We begin with a 118-residue nanobody that has no reliable modelled position on its target, an Ecp2 effector domain-containing protein from Xylariales.

The target sequence: MRFVVSTLPAIALFSKLAIAQDDQWGIWFFSDGCHDTNGYSGTPGDKDKVLTCMPAQTSDPDGNEVPGPYTNIVTSNFESLGMKATLWNDTVCRELITTIDTDGCQVVPANNQIQAFNIGPK

The starting nanobody: QVQLVESGGGLVQAGGSLRLSCAASGSILSFLNMGWYRQAPGKERELVAAINIVIDETYYADSVKGRFTISRDNAKNTVYLQMNSLKPEDTAVYYCAANLKYRPNTYWGQGTQVTVSS

A model of the two together, with the target as the first chain:
Amino acid sequence: MRFVVSTLPAIALFSKLAIAQDDQWGIWFFSDGCHDTNGYSGTPGDKDKVLTCMPAQTSDPDGNEVPGPYTNIVTSNFESLGMKATLWNDTVCRELITTIDTDGCQVVPANNQIQAFNIGPK
Amino acid sequence: QVQLVESGGGLVQAGGSLRLSCAASGSILSFLNMGWYRQAPGKERELVAAINIVIDETYYADSVKGRFTISRDNAKNTVYLQMNSLKPEDTAVYYCAANLKYRPNTYWGQGTQVTVSS
């Protein structure tokens, strides 16, 4: 993390203010609410990173893949970075479930199983 | 490498209270989840309470709802478990654990004994 440091002879507390912003979005898939310890997701990204038709996967704390169905999704920094996720019912990204462009704990609409997803700008 | 250090365990009478602390050696904002697990002799380790660091949501096992409260202090990189109305069945070794946001890594503390006498 880098920031431009101006000379502040009094208090340099401001050297940490801009760092509180997270310049990376994240997305995580969960099987039992948004508290499941099996919530590891794939690669995070900045506003320029685009993912196209990526498999929706998660891992348990030991690193083993946990199969779906995934019932919940956590998104972070989508609103601030102008990102959206597109969720698909199939592995070749033809059957749309929904799009998500907000942050927080999301619920997968009934009768759907997330198989793949895209990440890109709104 | 993150280290987690638990403290605050001990012997307490039924109906009493204890507060466990879990201090992380680095920023807890690097975690997806932090939580408390417990393991009684002859039983499997079970999740007691957790906090999702990313969305600031808490979870409690049914056996502890209304009695235990998980909280955090980001400035001290510490998570707490306030345990009230303790029962003998709460007797266990309590472990702090934390999952990284972007890798399938879990860090575990060494554990702290909680013993609730009747």
């Amino acid at each position: 993390m880098r920031f431009v440091v101006s000379t502040l002879p009094a208090i340099a507390l401001f050297s940490k203010l801009a760092i509180a912003q997270d310049d990376q979005w994240g997305i995580w898939f969960f099987s039992d609410g948004c508290h499941d310890t099996n919530g590891y997701s794939g690669t995070p990204g900045d506003k320029d990173k685009v993912l196209t038709c990526m498999p929706a996967q998660t891992s348990d704390p030991d690193g083993n893949e946990v199969p779906g169905p995934y019932t919940n999704i956590v998104t972070s920094n989508f609103e601030s970075l102008g990102m959206k996720a597109t969720l698909w019912n199939d592995t070749v990204c033809r059957e749309l479930i929904t799009t998500i462009d907000t942050d927080g704990c999301q619920v997968v609409p009934a009768n759907n199983q997330i198989q793949a997803f895209n990440i890109g700008p709104k | 490498q993150v280290q987690l250090v638990e403290s605050g365990g001990g012997l307490v009478q039924a109906g009493g209270s204890l507060r466990l602390s879990c201090a992380a050696s680095g920023s807890i904002l690097s975690f997806l989840n932090m939580g408390w697990y417990r393991q009684a002799p002859g039983k499997e380790r079970e999740l007691v309470a957790a906090i999702n660091i990313v969305i600031d949501e808490t979870y409690y096992a049914d056996s502890v709802k209304g009695r235990f409260t998980i909280s955090r202090d980001n400035a001290k990189n510490t998570v707490y478990l306030q345990m009230n109305s303790l029962k003998p069945e709460d007797t266990a070794v309590y472990y702090c654990a934390a999952n990284l946001k972007y890798r399938p890594n879990t860090y575990w503390g060494q554990g702290t004994q909680v013993t609730v006498s009747s």

Residues are numbered sequentially along each chain, without an antibody numbering scheme. Nothing here is measured at the bench: every structure and outcome is computed. Each step is compared with the template, the best design so far.

What happens when Y102F removes a hydroxyl from CDR3? The variant outperforms the start in silico and becomes the template. A defined pose appears, with F102 against target G26, W28, G42, T43 and P44. This largely nonpolar patch plausibly suits a bare ring, since burying an unpartnered hydroxyl is costly.

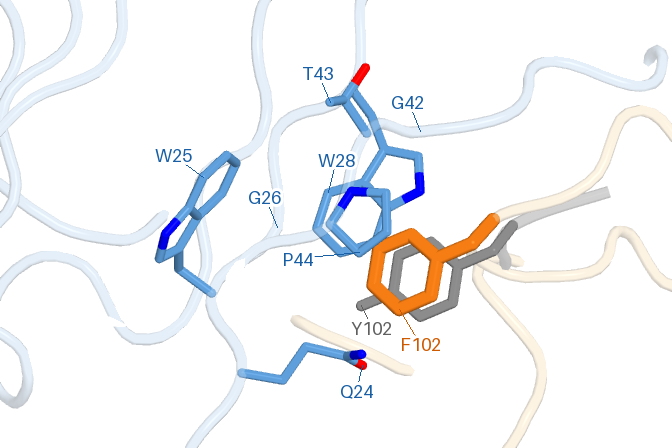
Y102F near target W28, G42, T43 and P44, with the old side chain gray, the new one orange and target residues blue. Each close-up shows one of several predicted models, with close polar atoms joined by dashes; the discussion ignores those that don't recur across predictions.

And K101N, next door? It underperforms badly in silico, and the pose dissolves. K101 lies against target W28 while its backbone hydrogen-bonds to W28 and G42. Asparagine keeps that backbone, so lysine's long hydrocarbon stem may be what holds the loop in place.

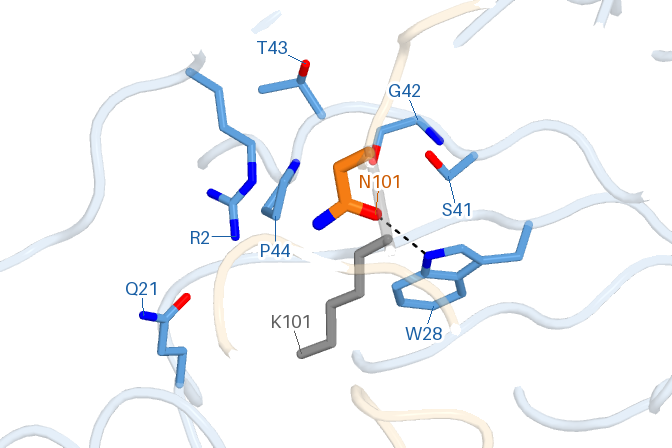
K101N, with target W28, S41 and G42.

How does S27H/N33Y/P104F fare across CDR1 and CDR3? It underperforms in silico, with no dependable pose. In the template, S27 has no lasting contact, N33 bonds to the backbone of target D36 and rests on T37, and P104 meets target S41 and S59. Larger rings could crowd either contact, but we cannot single out one substitution.

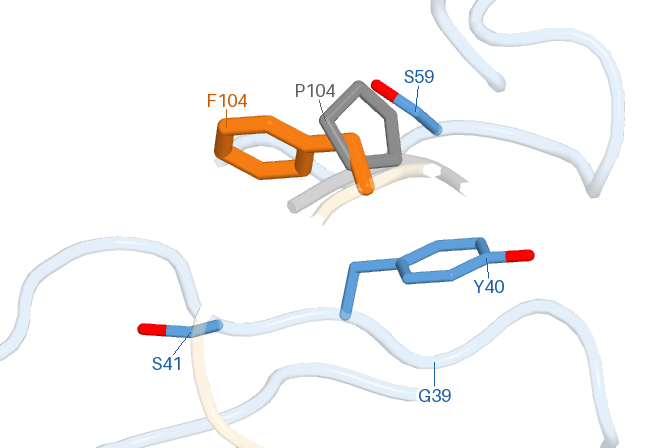
P104F, with target G39, Y40, S41 and S59.

What about E57L, which makes an acidic CDR2 position hydrophobic? It underperforms by a wide margin in silico, and the nanobody loses its placement. E57 only grazes target C105, so the contacts do not explain this.

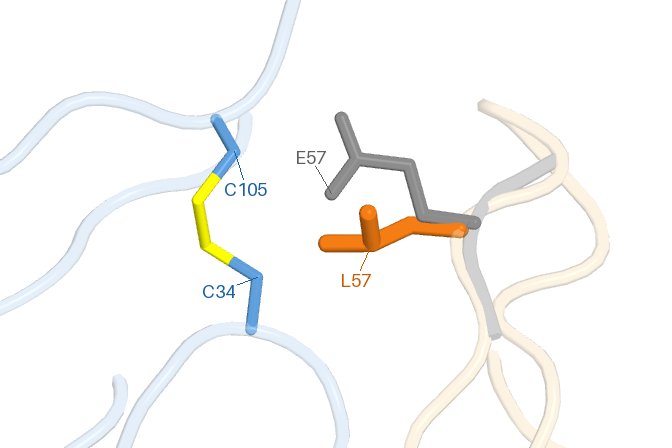
E57L laid onto the earlier pose, with target C34 and C105.

What does N105R bring to CDR3? It outperforms the template in silico and is kept. N105 has no steady partner, and the arginine merely brushes target G39, too little to account for the gain.

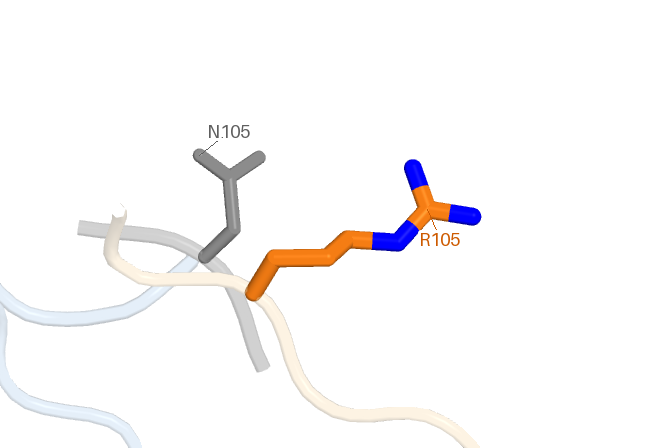
N105R, with no target residue close enough to be drawn.

How does CDR1 respond to L32W? The design underperforms heavily in silico and no longer docks convincingly. L32 nestles against target W28 and F30, where a rigid double ring probably lacks room.

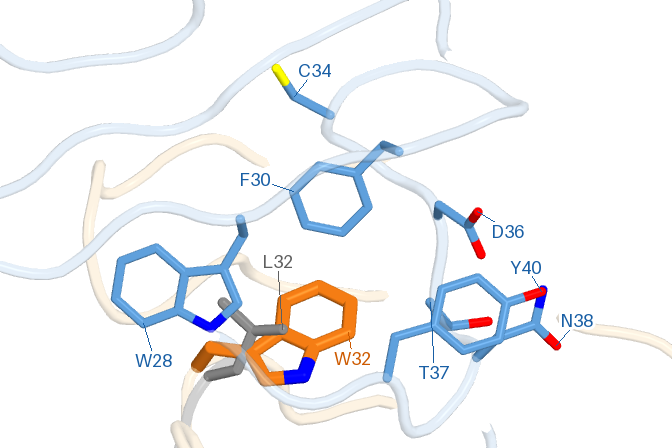
L32W laid onto the earlier pose, with target W28, F30 and C34.

What does E57L do with the nanobody's R105 in place? Again it underperforms sharply in silico, without a settled pose. The glutamate's light touch on target C105 still offers no explanation.

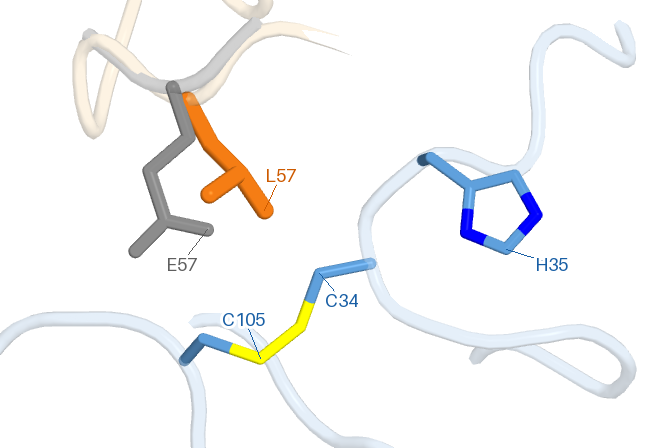
E57L laid onto the earlier pose, with target C34, H35 and C105.

Where does Y59I/N99Y/F102P take us? It underperforms severely in silico, leaving the pose uncertain. In the template, Y59 of CDR2 rests on target H35, while in CDR3 N99 bonds to the backbone of target T37 and F102 covers the patch around W28 and P44. Proline lacks that broad ring and restricts the backbone, though any of the three could contribute.

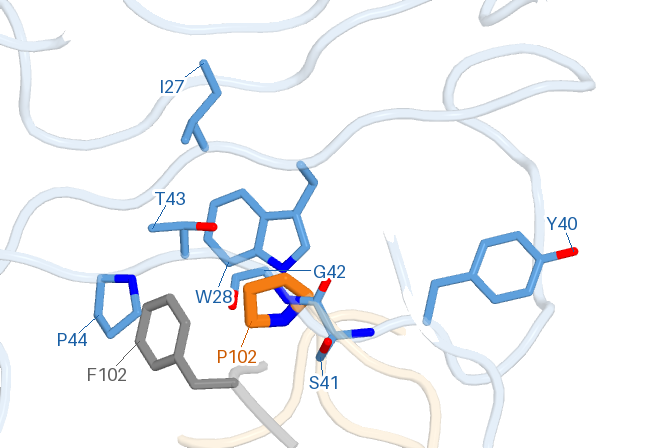
F102P laid onto the earlier pose, with target W28, G42, T43 and P44.

What if N33V replaces a CDR1 amide with a small hydrocarbon? It outperforms the template in silico and is carried forward. The hydrogen bond to target D36 gives way to packing against F30, H35 and T37, suggesting that a compact nonpolar fit is worth more here. Elsewhere, nanobody I55 gains target C105, N99 shifts its packing from target G39 to T37, and L47 and F102 lose target T37 and G26, respectively.

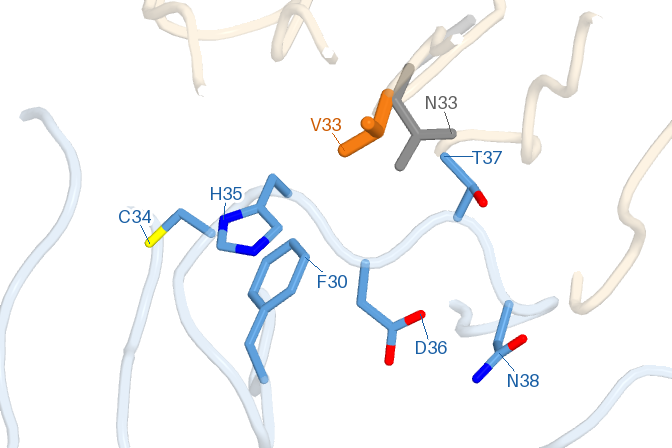
N33V, with target F30, H35, D36 and T37.

How does the flexible, uncharged side chain of E57M do in CDR2? In silico it underperforms greatly, and no clear pose survives. E57 still only skims target C105. Its charge may matter, since leucine and methionine both lack it, but no contact shows why.

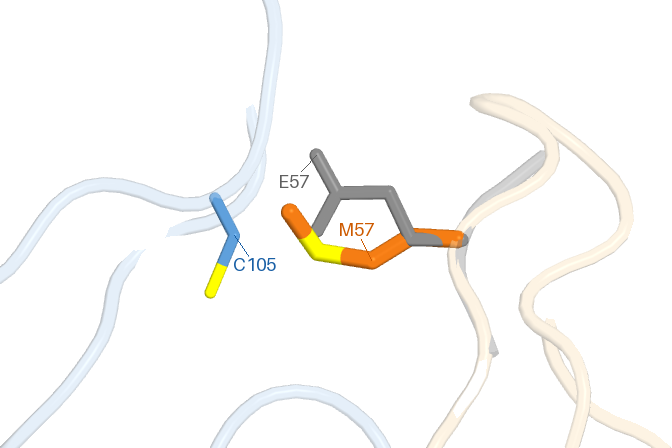
E57M laid onto the earlier pose, with target C105.

What comes of V54F, also in CDR2? The variant underperforms drastically in silico and loses its pose. V54 sits against target W28, in a spot that seems to suit a small nonpolar group better than a whole ring.

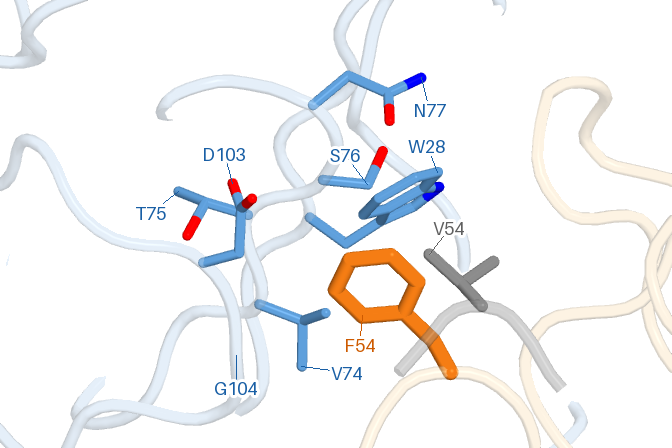
V54F, with target W28, V74 and S76.

What do we get from I28L/S30D/R105G? The trio outperforms the template in silico, and all three are kept. Neither CDR1 position holds a target contact before or after. R105 has by now no lasting partner, whereas G105 makes a backbone-to-backbone hydrogen bond with target G39. Nanobody F102 also gains target Q24 and a backbone bond to S41. Glycine may let CDR3 settle closer, but the credit cannot be divided.

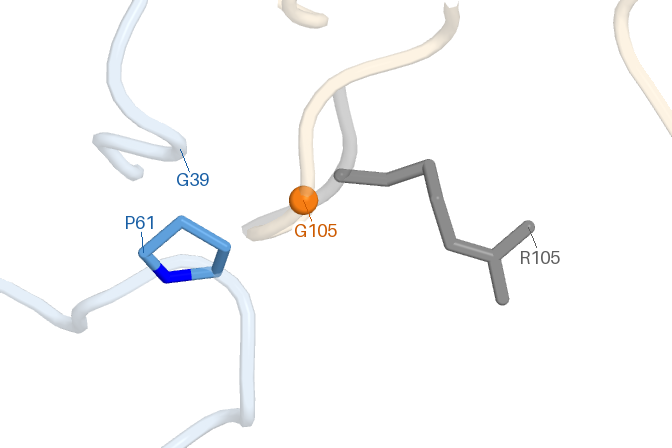
R105G, with target G39 and P61.

What does G105Y do at that same CDR3 position? It underperforms in silico. The bond to target G39 gives way to a glancing contact with P61, and nanobody F102 loses its bond to target S41, although K101 gains one to target Q21. We can infer that glycine permits a backbone fit that tyrosine does not.

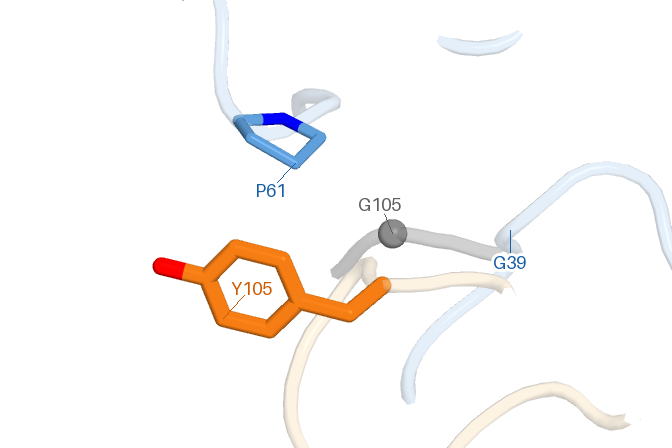
G105Y, with target G39 and P61.

How does L32M/I55T/E57Q turn out? It underperforms steeply in silico, with no trustworthy pose. The substitutions alter L32's contact with target W28 and F30, put a polar group where I55 meets target V74, G104 and C105, and remove E57's charge beside target C105. Their effects cannot be separated.

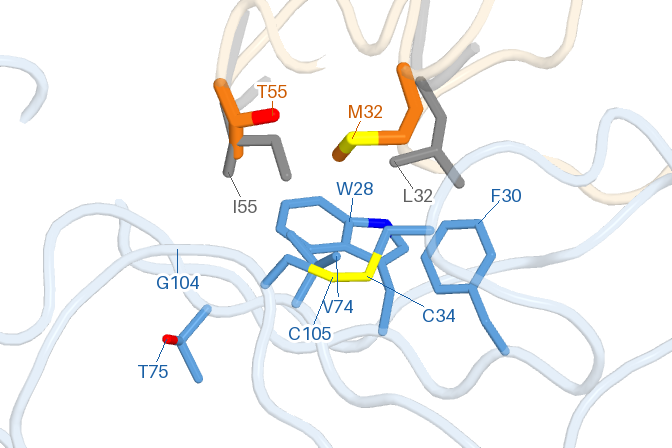
I55T and L32M laid onto the earlier pose, with target W28, F30, V74, G104 and C105.

What about Y59I on its own? This substitution underperforms in silico, though the pose holds. Isoleucine still meets target H35, and nanobody E57 gains a backbone bond to that histidine, but F102 loses target Q24 and its bond to S41. A flat ring against H35 may seat the whole nanobody better.

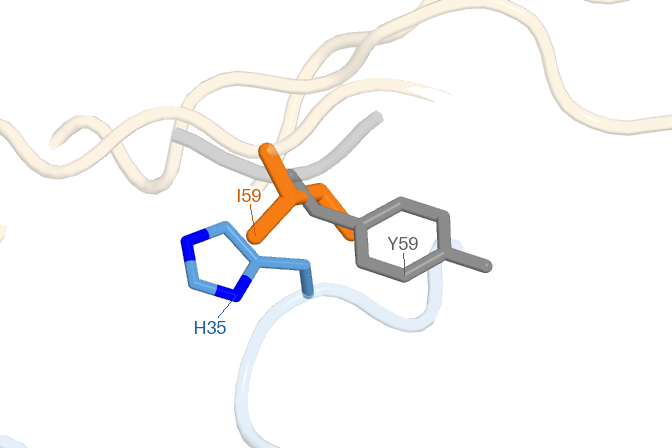
Y59I, with target H35.

And what does V54Q do in CDR2? It underperforms the template in silico. Glutamine still reaches target W28, but CDR3 loses N99's bond to target N38 and the contacts of F102 and P104 with target S41. Like phenylalanine, glutamine is larger than valine, and it may nudge the nanobody out of position.

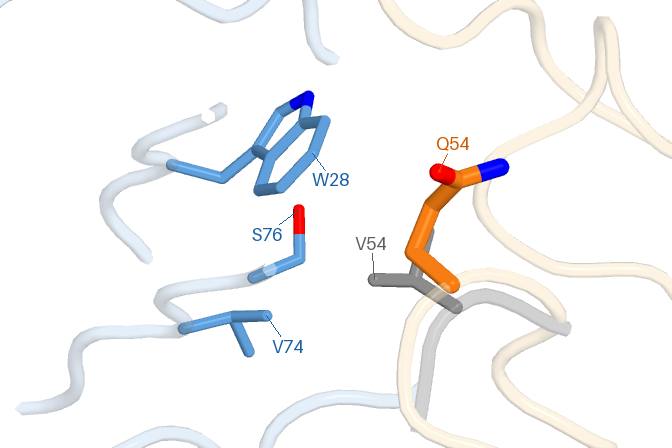
V54Q, with target W28, V74 and S76.

The best design carries I28L/S30D/N33V/Y102F/N105G. It far outperforms the start in silico and has a confidently predicted interface.

Its sequence: QVQLVESGGGLVQAGGSLRLSCAASGSLLDFLVMGWYRQAPGKERELVAAINIVIDETYYADSVKGRFTISRDNAKNTVYLQMNSLKPEDTAVYYCAANLKFRPGTYWGQGTQVTVSS

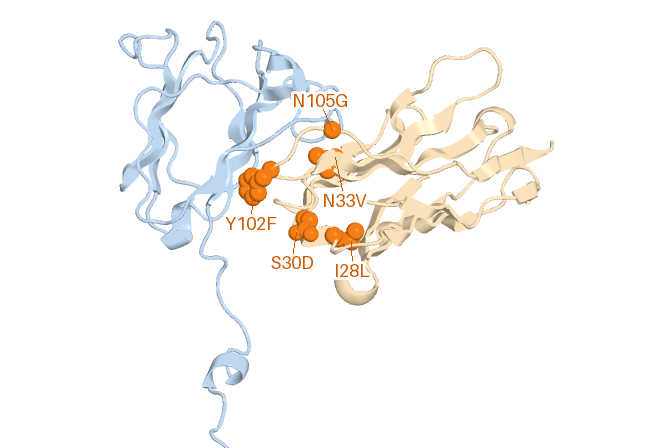
The whole final complex, with the target pale blue, the nanobody pale orange and side chains that differ from the start as orange spheres.

So what does this target want? The predictions favor nonpolar packing around target W28 and F30. The nanobody supplies it with compact side chains at L32, V33 and V54, a long one at K101, and a hydroxyl-free ring at F102 that extends to target G42, T43 and P44. Nanobody I55 covers target V74 and C105, and an aromatic Y59 is preferred against target H35.

The modelled complex also hydrogen-bonds along the target loop from C34 to G42, largely to its backbone, using framework Y37, CDR2's N52 and CDR3's N99, K101, F102, G105 and T106. Several of these positions are never varied alone, so their requirements remain open.

On the nanobody, the predictions argue against extra bulk at 32 and 54, asparagine at 101, isoleucine at 59 and tyrosine in place of G105. They also favor keeping E57: although it makes little contact, every design that replaces it loses its computed pose.